# Designing a minibinder against a putative zinc protease domain: computed effects of substitutions

The target was the putative ATP-dependent zinc protease domain-containing protein from Ponticaulis sp.

Target sequence: MMELGHMLRSKTLMGALVAASVVFCAPSHAKQDKVTFGYLETVYLGDLALEMSAKLDSGADFSSVYAREIDLYRDDDDDEWVRFKLVGDDGRTIRFNKKVIRTALIKTKTGGTVDRPVISLRVCINGLAADTPVNLADRSEFDHPFLVGREYLAPRILIDSGQSYTAENECDPVSSEDEEDGVS

Starting minibinder: PLNLTKIVRQNASKFNEQQKETLFEVARELGRQAAQGGGPSPEEMVRILQELMQRFLDEQRAAQ

A model of the two together, with the target as the first chain:
């Protein structure tokens, strides 16, 4: 009787704690869940939705794009701007004219540094769209012309490193004043 | 313009991850060649991609 009573007191206390824990662990309304994507995805860049292959890279703090014909200039208010060209996976060429929001210093393989203009770019993946800072780089030696960094990933994306190209939806273009289809 | 990556995307569920990555890589390379004004004709590019897809499907059947 005392041994059975002792076991019942112990199990009753354990059972009550387990029940309380289960109720507390129920899903709660805290924030929107992140979207899961593969480590490689098709993305749509800018207002005109230029299609590019992207690596989603949790090892990179910032996003970077293979840009060509980079031409820096200053307007009448002494603000810095950049004209550049992106070439999409579908062969489209889009020309951009964007305000430079900062200059990034990037370490090269040879131990030096290069200056990269940083602009704000719309990035859309499977209908999930947000503006993010993107540095303009020569990425001719990389397999993927666009790199999605942690600044874009952290608030919205989980990476499944075992999957690729999971996004089924294209992103639609919107009207633009600073982006136009180029002549290739 | 010809969009070869769209063709791959519409069929992607048929292939394993390595096959899918290879198909996108080939489609992107063909697209780069077209943008530079070189490479196969548009009809030949589609044929190349479709033949690769068929080869992968045949490999899957042979492995069953």
């Amino acid at each position: 009787m005392m041994e059975l009573g002792h076991m019942l007191r112990s199990k009753t206390l354990m059972g009550a704690l387990v029940a309380a824990s289960v109720v507390f662990c129920a899903p709660s309304h805290a924030k929107q869940d992140k979207v899961t994507f593969g480590y490689l995805e098709t993305v749509y860049l800018g207002d005109l939705a230029l299609e590019m292959s992207a690596k989603l890279d949790s090892g990179a703090d910032f996003s970077s794009v293979y840009a060509r014909e980079i031409d820096l200039y200053r307007d009448d208010d002494d603000d810095e701007w950049v004209r550049f060209k992106l070439v999409g996976d579908d062969g489209r060429t889009i020309r951009f004219n964007k305000k430079v929001i900062r200059t990034a210093l990037i370490k090269t393989k040879t131990g030096g540094t290069v200056d990269r203009p940083v602009i704000s770019l719309r990035v859309c993946i499977n209908g999930l769209a947000a503006d993010t800072p993107v540095n303009l780089a020569d990425r001719s030696e990389f397999d993927h012309p666009f790199l999605v960094g942690r600044e874009y990933l952290a608030p919205r994306i989980l990476i499944d490193s075992g999957q690729s190209y999971t996004a089924e939806n294209e992103c639609d273009p919107v009207s633009s004043e600073d982006e136009e289809d180029g002549v290739s | 313009p010809l969009n070869l990556t769209k063709i791959v995307r519409q069929n992607a569920s048929k292939f394993n991850e390595q096959q899918k990555e290879t198909l996108f890589e080939v489609a992107r390379e063909l697209g780069r060649q077209a943008a530079q004004g070189g490479g196969p004709s548009p009809e030949e590019m589609v044929r190349i991609l479709q033949e690769l897809m068929q080869r992968f499907l045949d490999e899957q059947r042979a492995a069953q």

Nothing here was tested in the laboratory: all structures, and all effects on binding, are model predictions.

## The faces of helices 1 and 2

The first mutant, K20E/R28E, reversed two positive charges on the binder's helix 2. It was predicted to bind far more weakly, and the template was kept. In the template, K20 hydrogen-bonded to the backbone of target S164 and lay against target Y165, while R28 rested on target S53 and D89 and hydrogen-bonded to the backbone of target D143. The mutant could not be placed with confidence. Negative charge at position 28, near acidic D89, probably contributed.

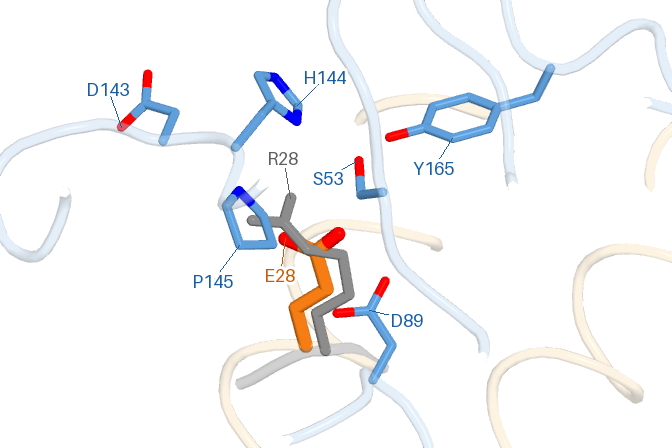
R28E, laid onto the earlier design's pose, near target S53, D89 and D143; the old side chain is gray, the new one orange and the target's residues blue. Throughout, dashed lines are the polar contacts of just the one model drawn; some don't hold up in repeat predictions, and the text doesn't count them.

T5F/G31Q paired a substitution on helix 1 with one on helix 2. The mutant was far inferior by the score, so the template did not change. T5 had hydrogen-bonded to target E51, and G31 had made only slight contact with target D89 and G91. No reliable complex was predicted for the mutant. Phenylalanine cannot replace the lost hydroxyl hydrogen bond, a likely part of the problem, though the effect of G31Q was not separated.

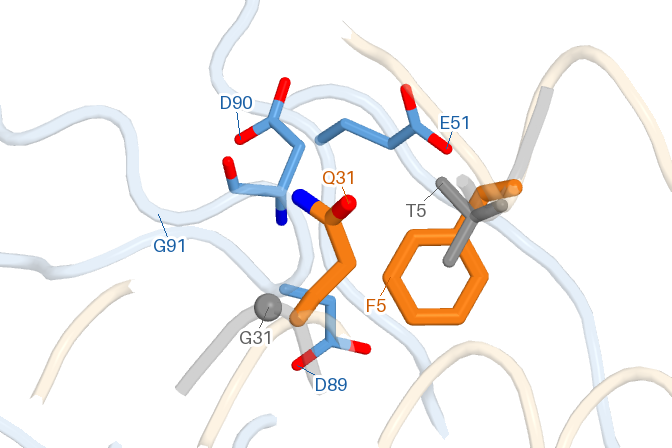
T5F and G31Q near target E51, D89, D90 and G91.

R9L/R28Q removed a positive charge from each helix. It strongly underperformed the template in silico and was set aside. R9 had hydrogen-bonded to target Y44 and formed salt bridges with target E51 and E170; R28 had the contacts described above. With both arginines gone, the model lost confidence in the binding pose. Leucine cannot pair with the two glutamates, which may explain much of the loss, but the shares of the two substitutions are unknown.

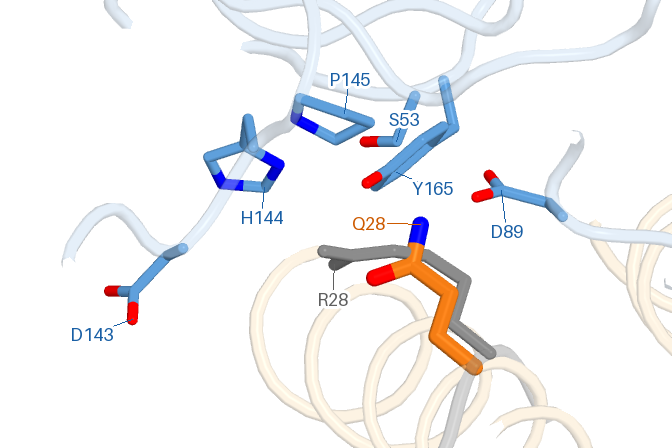
R28Q, laid onto the earlier design's pose, near target S53, D89 and D143.

## Helix 2 and the loop before it

E25K/G31M changed two helix 2 positions with little or no contact with the target. This mutant was computed to be favorable and became the new template. K25 came into marginal contact with target D143, and M31 now lay against target D90, where glycine had offered no side chain. The added surface at position 31 and the switch to positive charge near an acidic residue are both plausible contributors; neither was isolated.

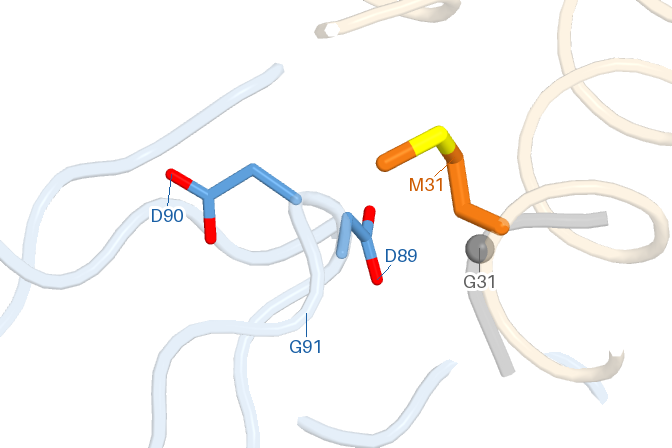
G31M near target D89, D90 and G91.

E17V/E21R altered the loop between helices 1 and 2 and the first part of helix 2. The mutant was predicted to bind far more weakly, leaving the template in place. E17 had rested on target Q163 and hydrogen-bonded to S164, through both its backbone and its side chain. E21 had hydrogen-bonded to target Y39 and S164 and nestled against Y39, L40 and S164. None of this survived in a trustworthy pose. Both substitutions removed a carboxylate that made hydrogen bonds, so the pair alone does not show which mattered more.

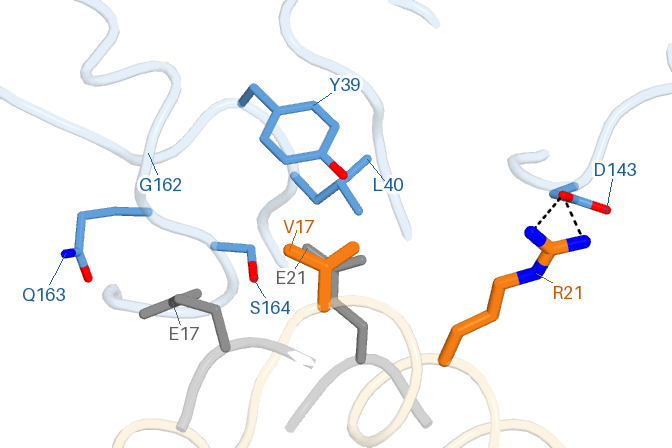
E21R and E17V near target Y39, L40, D143 and S164.

E17G/R55K returned to the same loop and added a conservative swap on helix 3. It outperformed the template in silico and replaced it. The contacts do not explain the gain: G17 only grazed target S164, losing the hydrogen bonds and packing of E17, and position 55 touched nothing on the target before or after. The result does suggest that the contacts of E17 were dispensable.

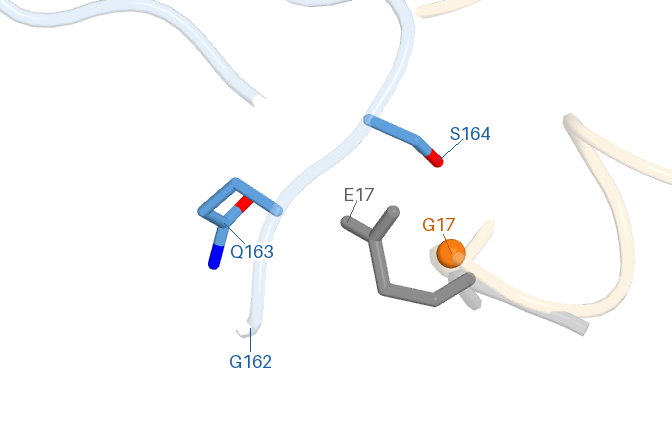
E17G near target G162, Q163 and S164.

## Charged and polar positions along both helices

K20F/R28S replaced two basic residues on helix 2. By the score it was far inferior, and the template stood. K20 had been hydrogen-bonding to the backbone of target S164 and Y165. R28 had been held by a salt bridge with target D89, contact with S53 and a hydrogen bond to the backbone of D143. The mutant had no dependable pose. Neither new side chain carries the positive charge of the old one, a probable shared weakness.

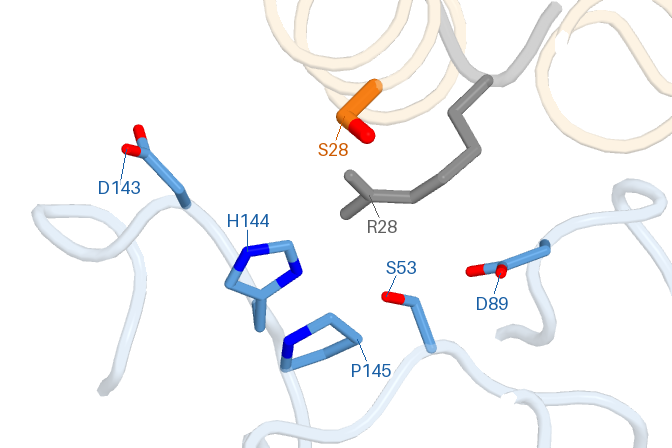
R28S near target S53, D89 and D143.

K25E/S41P combined a charge reversal on helix 2 with a proline in the loop before helix 3. The mutant was computed to be unfavorable, though not drastically so, and was not carried forward. Neither position had steady contact with the target in either design, so the interface offers no direct explanation. Negative charge in the general neighborhood of target D143 might be unwelcome, but this remains tentative.

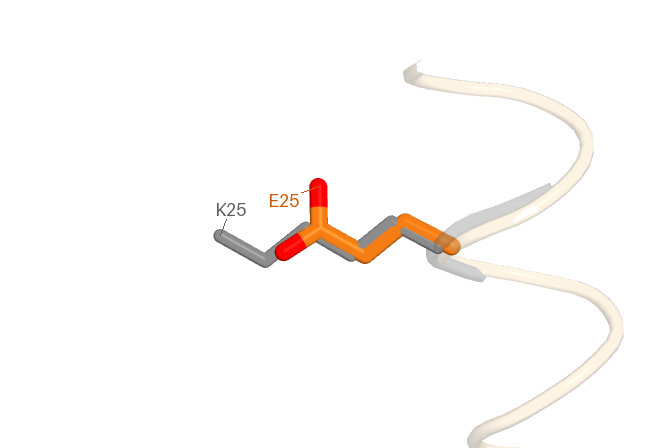
K25E, with no target residue close enough to be drawn.

T5I/R9I placed two isoleucines on helix 1. A much weaker interaction was predicted, and the template was retained. The substitutions removed the hydrogen bond from T5 to target E51, along with R9's hydrogen bond to target Y44 and its salt bridges to E51 and E170. The model found no convincing arrangement for the mutant. Isoleucine offers neither polarity nor charge to these partners, which is the likeliest reason.

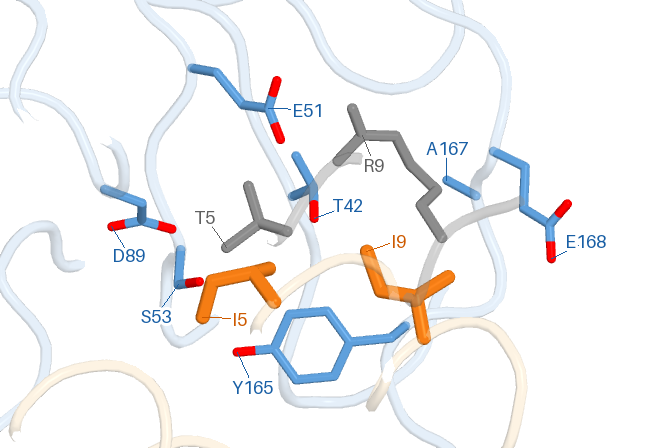
R9I and T5I near target T42, E51, S53 and D89.

E21K/R28L exchanged an acidic and a basic residue on helix 2. It was far inferior to the template, which again went forward. E21 had bonded to target Y39 and S164 and rested against Y39, L40, S164 and Y165; R28 had kept its salt bridge to target D89. The pose became unreliable. Loss of the charge pairing at position 28 is a reasonable partial explanation, while the effect of E21K cannot be read separately.

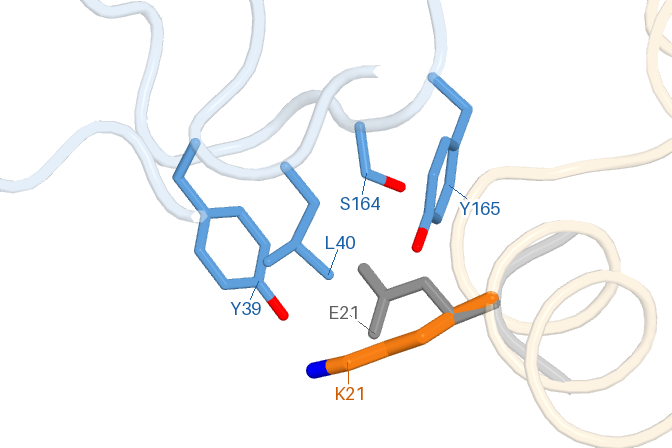
E21K, laid onto the earlier design's pose, near target Y39, L40, S164 and Y165.

## The N-terminal loop and the turn between helices

N3D/K25D introduced two aspartates, one in the N-terminal loop and one on helix 2. The mutant was predicted to bind far more weakly and was discarded. N3 had hydrogen-bonded to target E51 and sat against target D90; D3 instead brought a negative charge close to E51. Position 25 had no steady contact in either design, although M31 gained contact with target D89. Repulsion between D3 and E51 is the clearest candidate cause, with a contribution from K25D still possible.

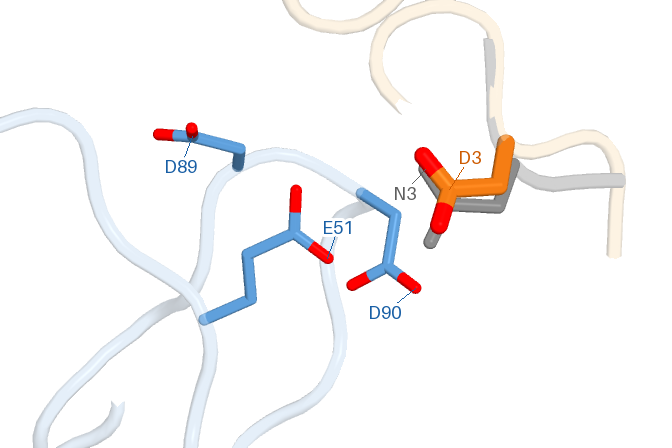
N3D near target E51, D89 and D90.

G17N/M31S changed the loop before helix 2 and a position farther along that helix. The mutant was computed to be essentially neutral, and the template was kept. N17 rested on target Y39 and hydrogen-bonded to S164 and to the backbone of G162 and S164, while S31 still touched target D90. Elsewhere, T5 reached target D89 and E21 hydrogen-bonded to H144. Against this, N3 lost its bond to E51, K6 its packing against E170, and E21 its bond to Y39, while E21 also came close to like-charged D143. These gains and losses may have offset one another.

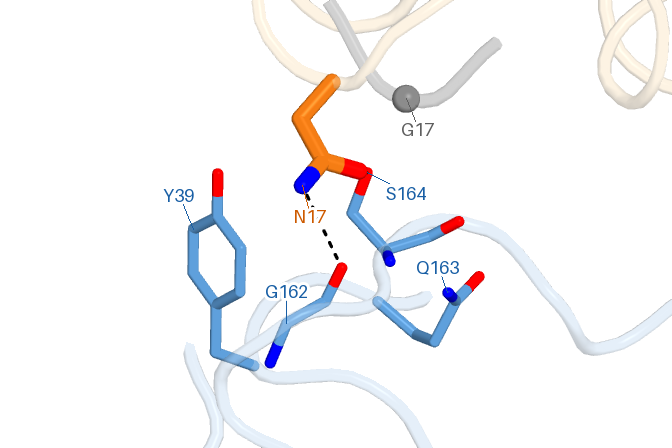
G17N near target Y39, G162, Q163 and S164.

## Helix contacts and the outlying loops

T5K/F24L changed one position on each of the first two helices. It fell far below the template by the score and was rejected. T5 had hydrogen-bonded to target E51, and F24 had lain against target Y165. No confident complex emerged, even though lysine might have been expected to suit acidic E51. Leucine's lack of an aromatic ring may have weakened the contact with Y165, but the two effects cannot be separated.

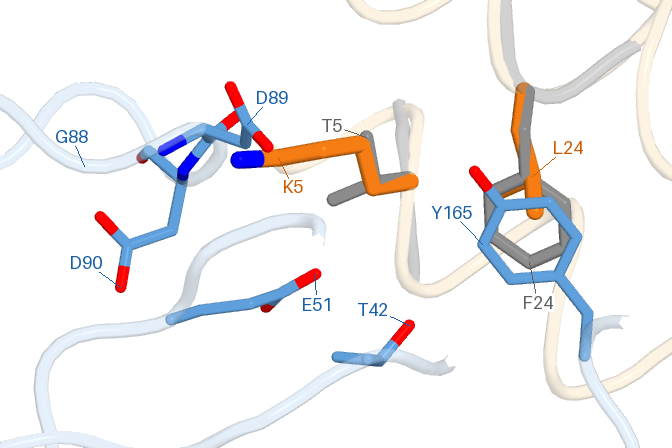
T5K and F24L, laid onto the earlier design's pose, near target E51, D89, D90 and Y165.

N16Q/S41P placed a slightly longer amide in the loop before helix 2 and a proline in the loop before helix 3. The mutant was superior by the score and became the template. Neither position had steady contact with the target before or after, so the interface does not account for the improvement. An effect on the binder's own fold is possible, but not shown.

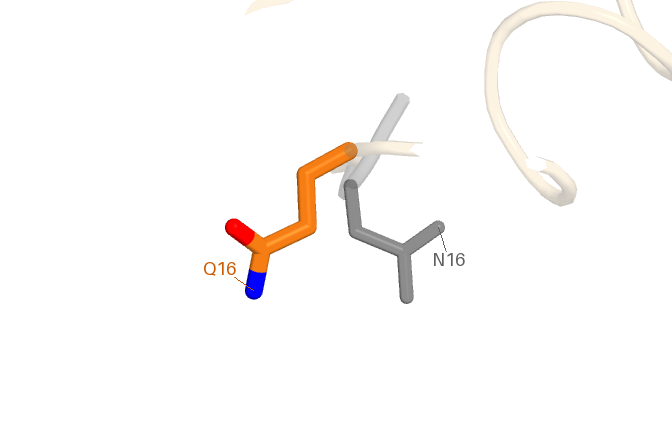
N16Q, with no target residue close enough to be drawn.

T5Q/E21W altered one polar residue on each of helices 1 and 2. It was predicted to bind far more weakly, and the template remained. T5 had its hydrogen bond to target E51; E21 had its bonds to Y39 and S164 and its packing around Y39, L40, S164 and Y165. The mutant's pose could not be trusted. Tryptophan is bulkier than glutamate and lacks its charge, so a poor fit at position 21 is plausible, with T5Q an unresolved second factor.

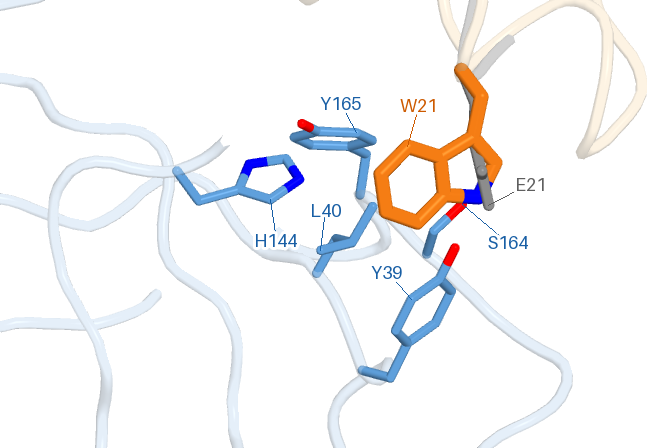
E21W, laid onto the earlier design's pose, near target Y39, L40, H144, S164 and Y165.

## The final design

The best design was therefore the N16Q/S41P mutant, which also carried E17G, E25K, G31M and R55K. It was predicted to bind far more tightly than the starting design, with a confidently modelled interface.

Final minibinder: PLNLTKIVRQNASKFQGQQKETLFKVARELMRQAAQGGGPPPEEMVRILQELMQKFLDEQRAAQ

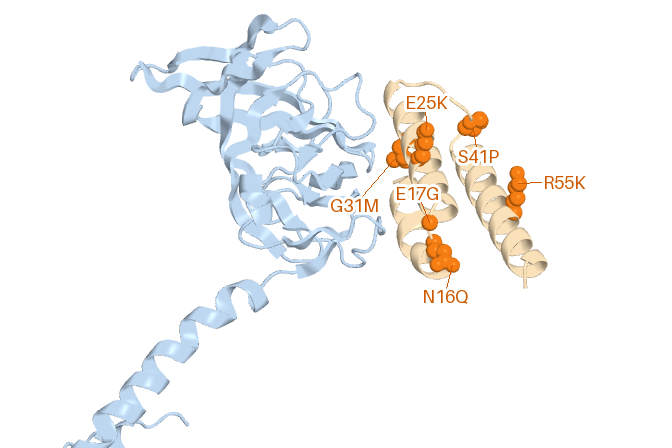
The whole final complex, with the target pale blue, the binder pale orange and the side chains that differ from the start shown as orange spheres.

## What this target wants from a binder

The predictions favor positive charge opposite the target's acidic residues. R9 serves E51 and E170, and R28 serves D89; every replacement tried at either position accompanied a large loss. K6, never varied, also pairs with E170. K20 appears to need a basic side chain that can reach the backbone of S164 and Y165, since glutamate and phenylalanine both appeared in failed mutants.

Charge is not the whole story. E21 is favored beside Y39 and S164, where arginine, lysine and tryptophan all coincided with failure. T5 is favored beside E51 over phenylalanine, isoleucine, lysine and glutamine. At N3, a neutral polar side chain looks safer than aspartate, and at F24 an aromatic one looks safer than leucine. Because every mutant carried two substitutions, these preferences are consistent patterns, not isolated effects.

Other positions seem more tolerant. Glycine at 17 accompanied a gain, and asparagine there brought new contacts without a net benefit. At 31, methionine accompanied a gain, yet serine in its place, tested alongside G17N, scored about the same. Lysine at 25 is modestly supported, as both acidic replacements appeared in weaker mutants. S41P appeared in one worse and one better mutant, so its own effect is unclear. Overall, the predictions favor keeping the basic and polar anchors, avoiding added negative charge near E51 and D89, and exploring change mainly at the edges of the interface.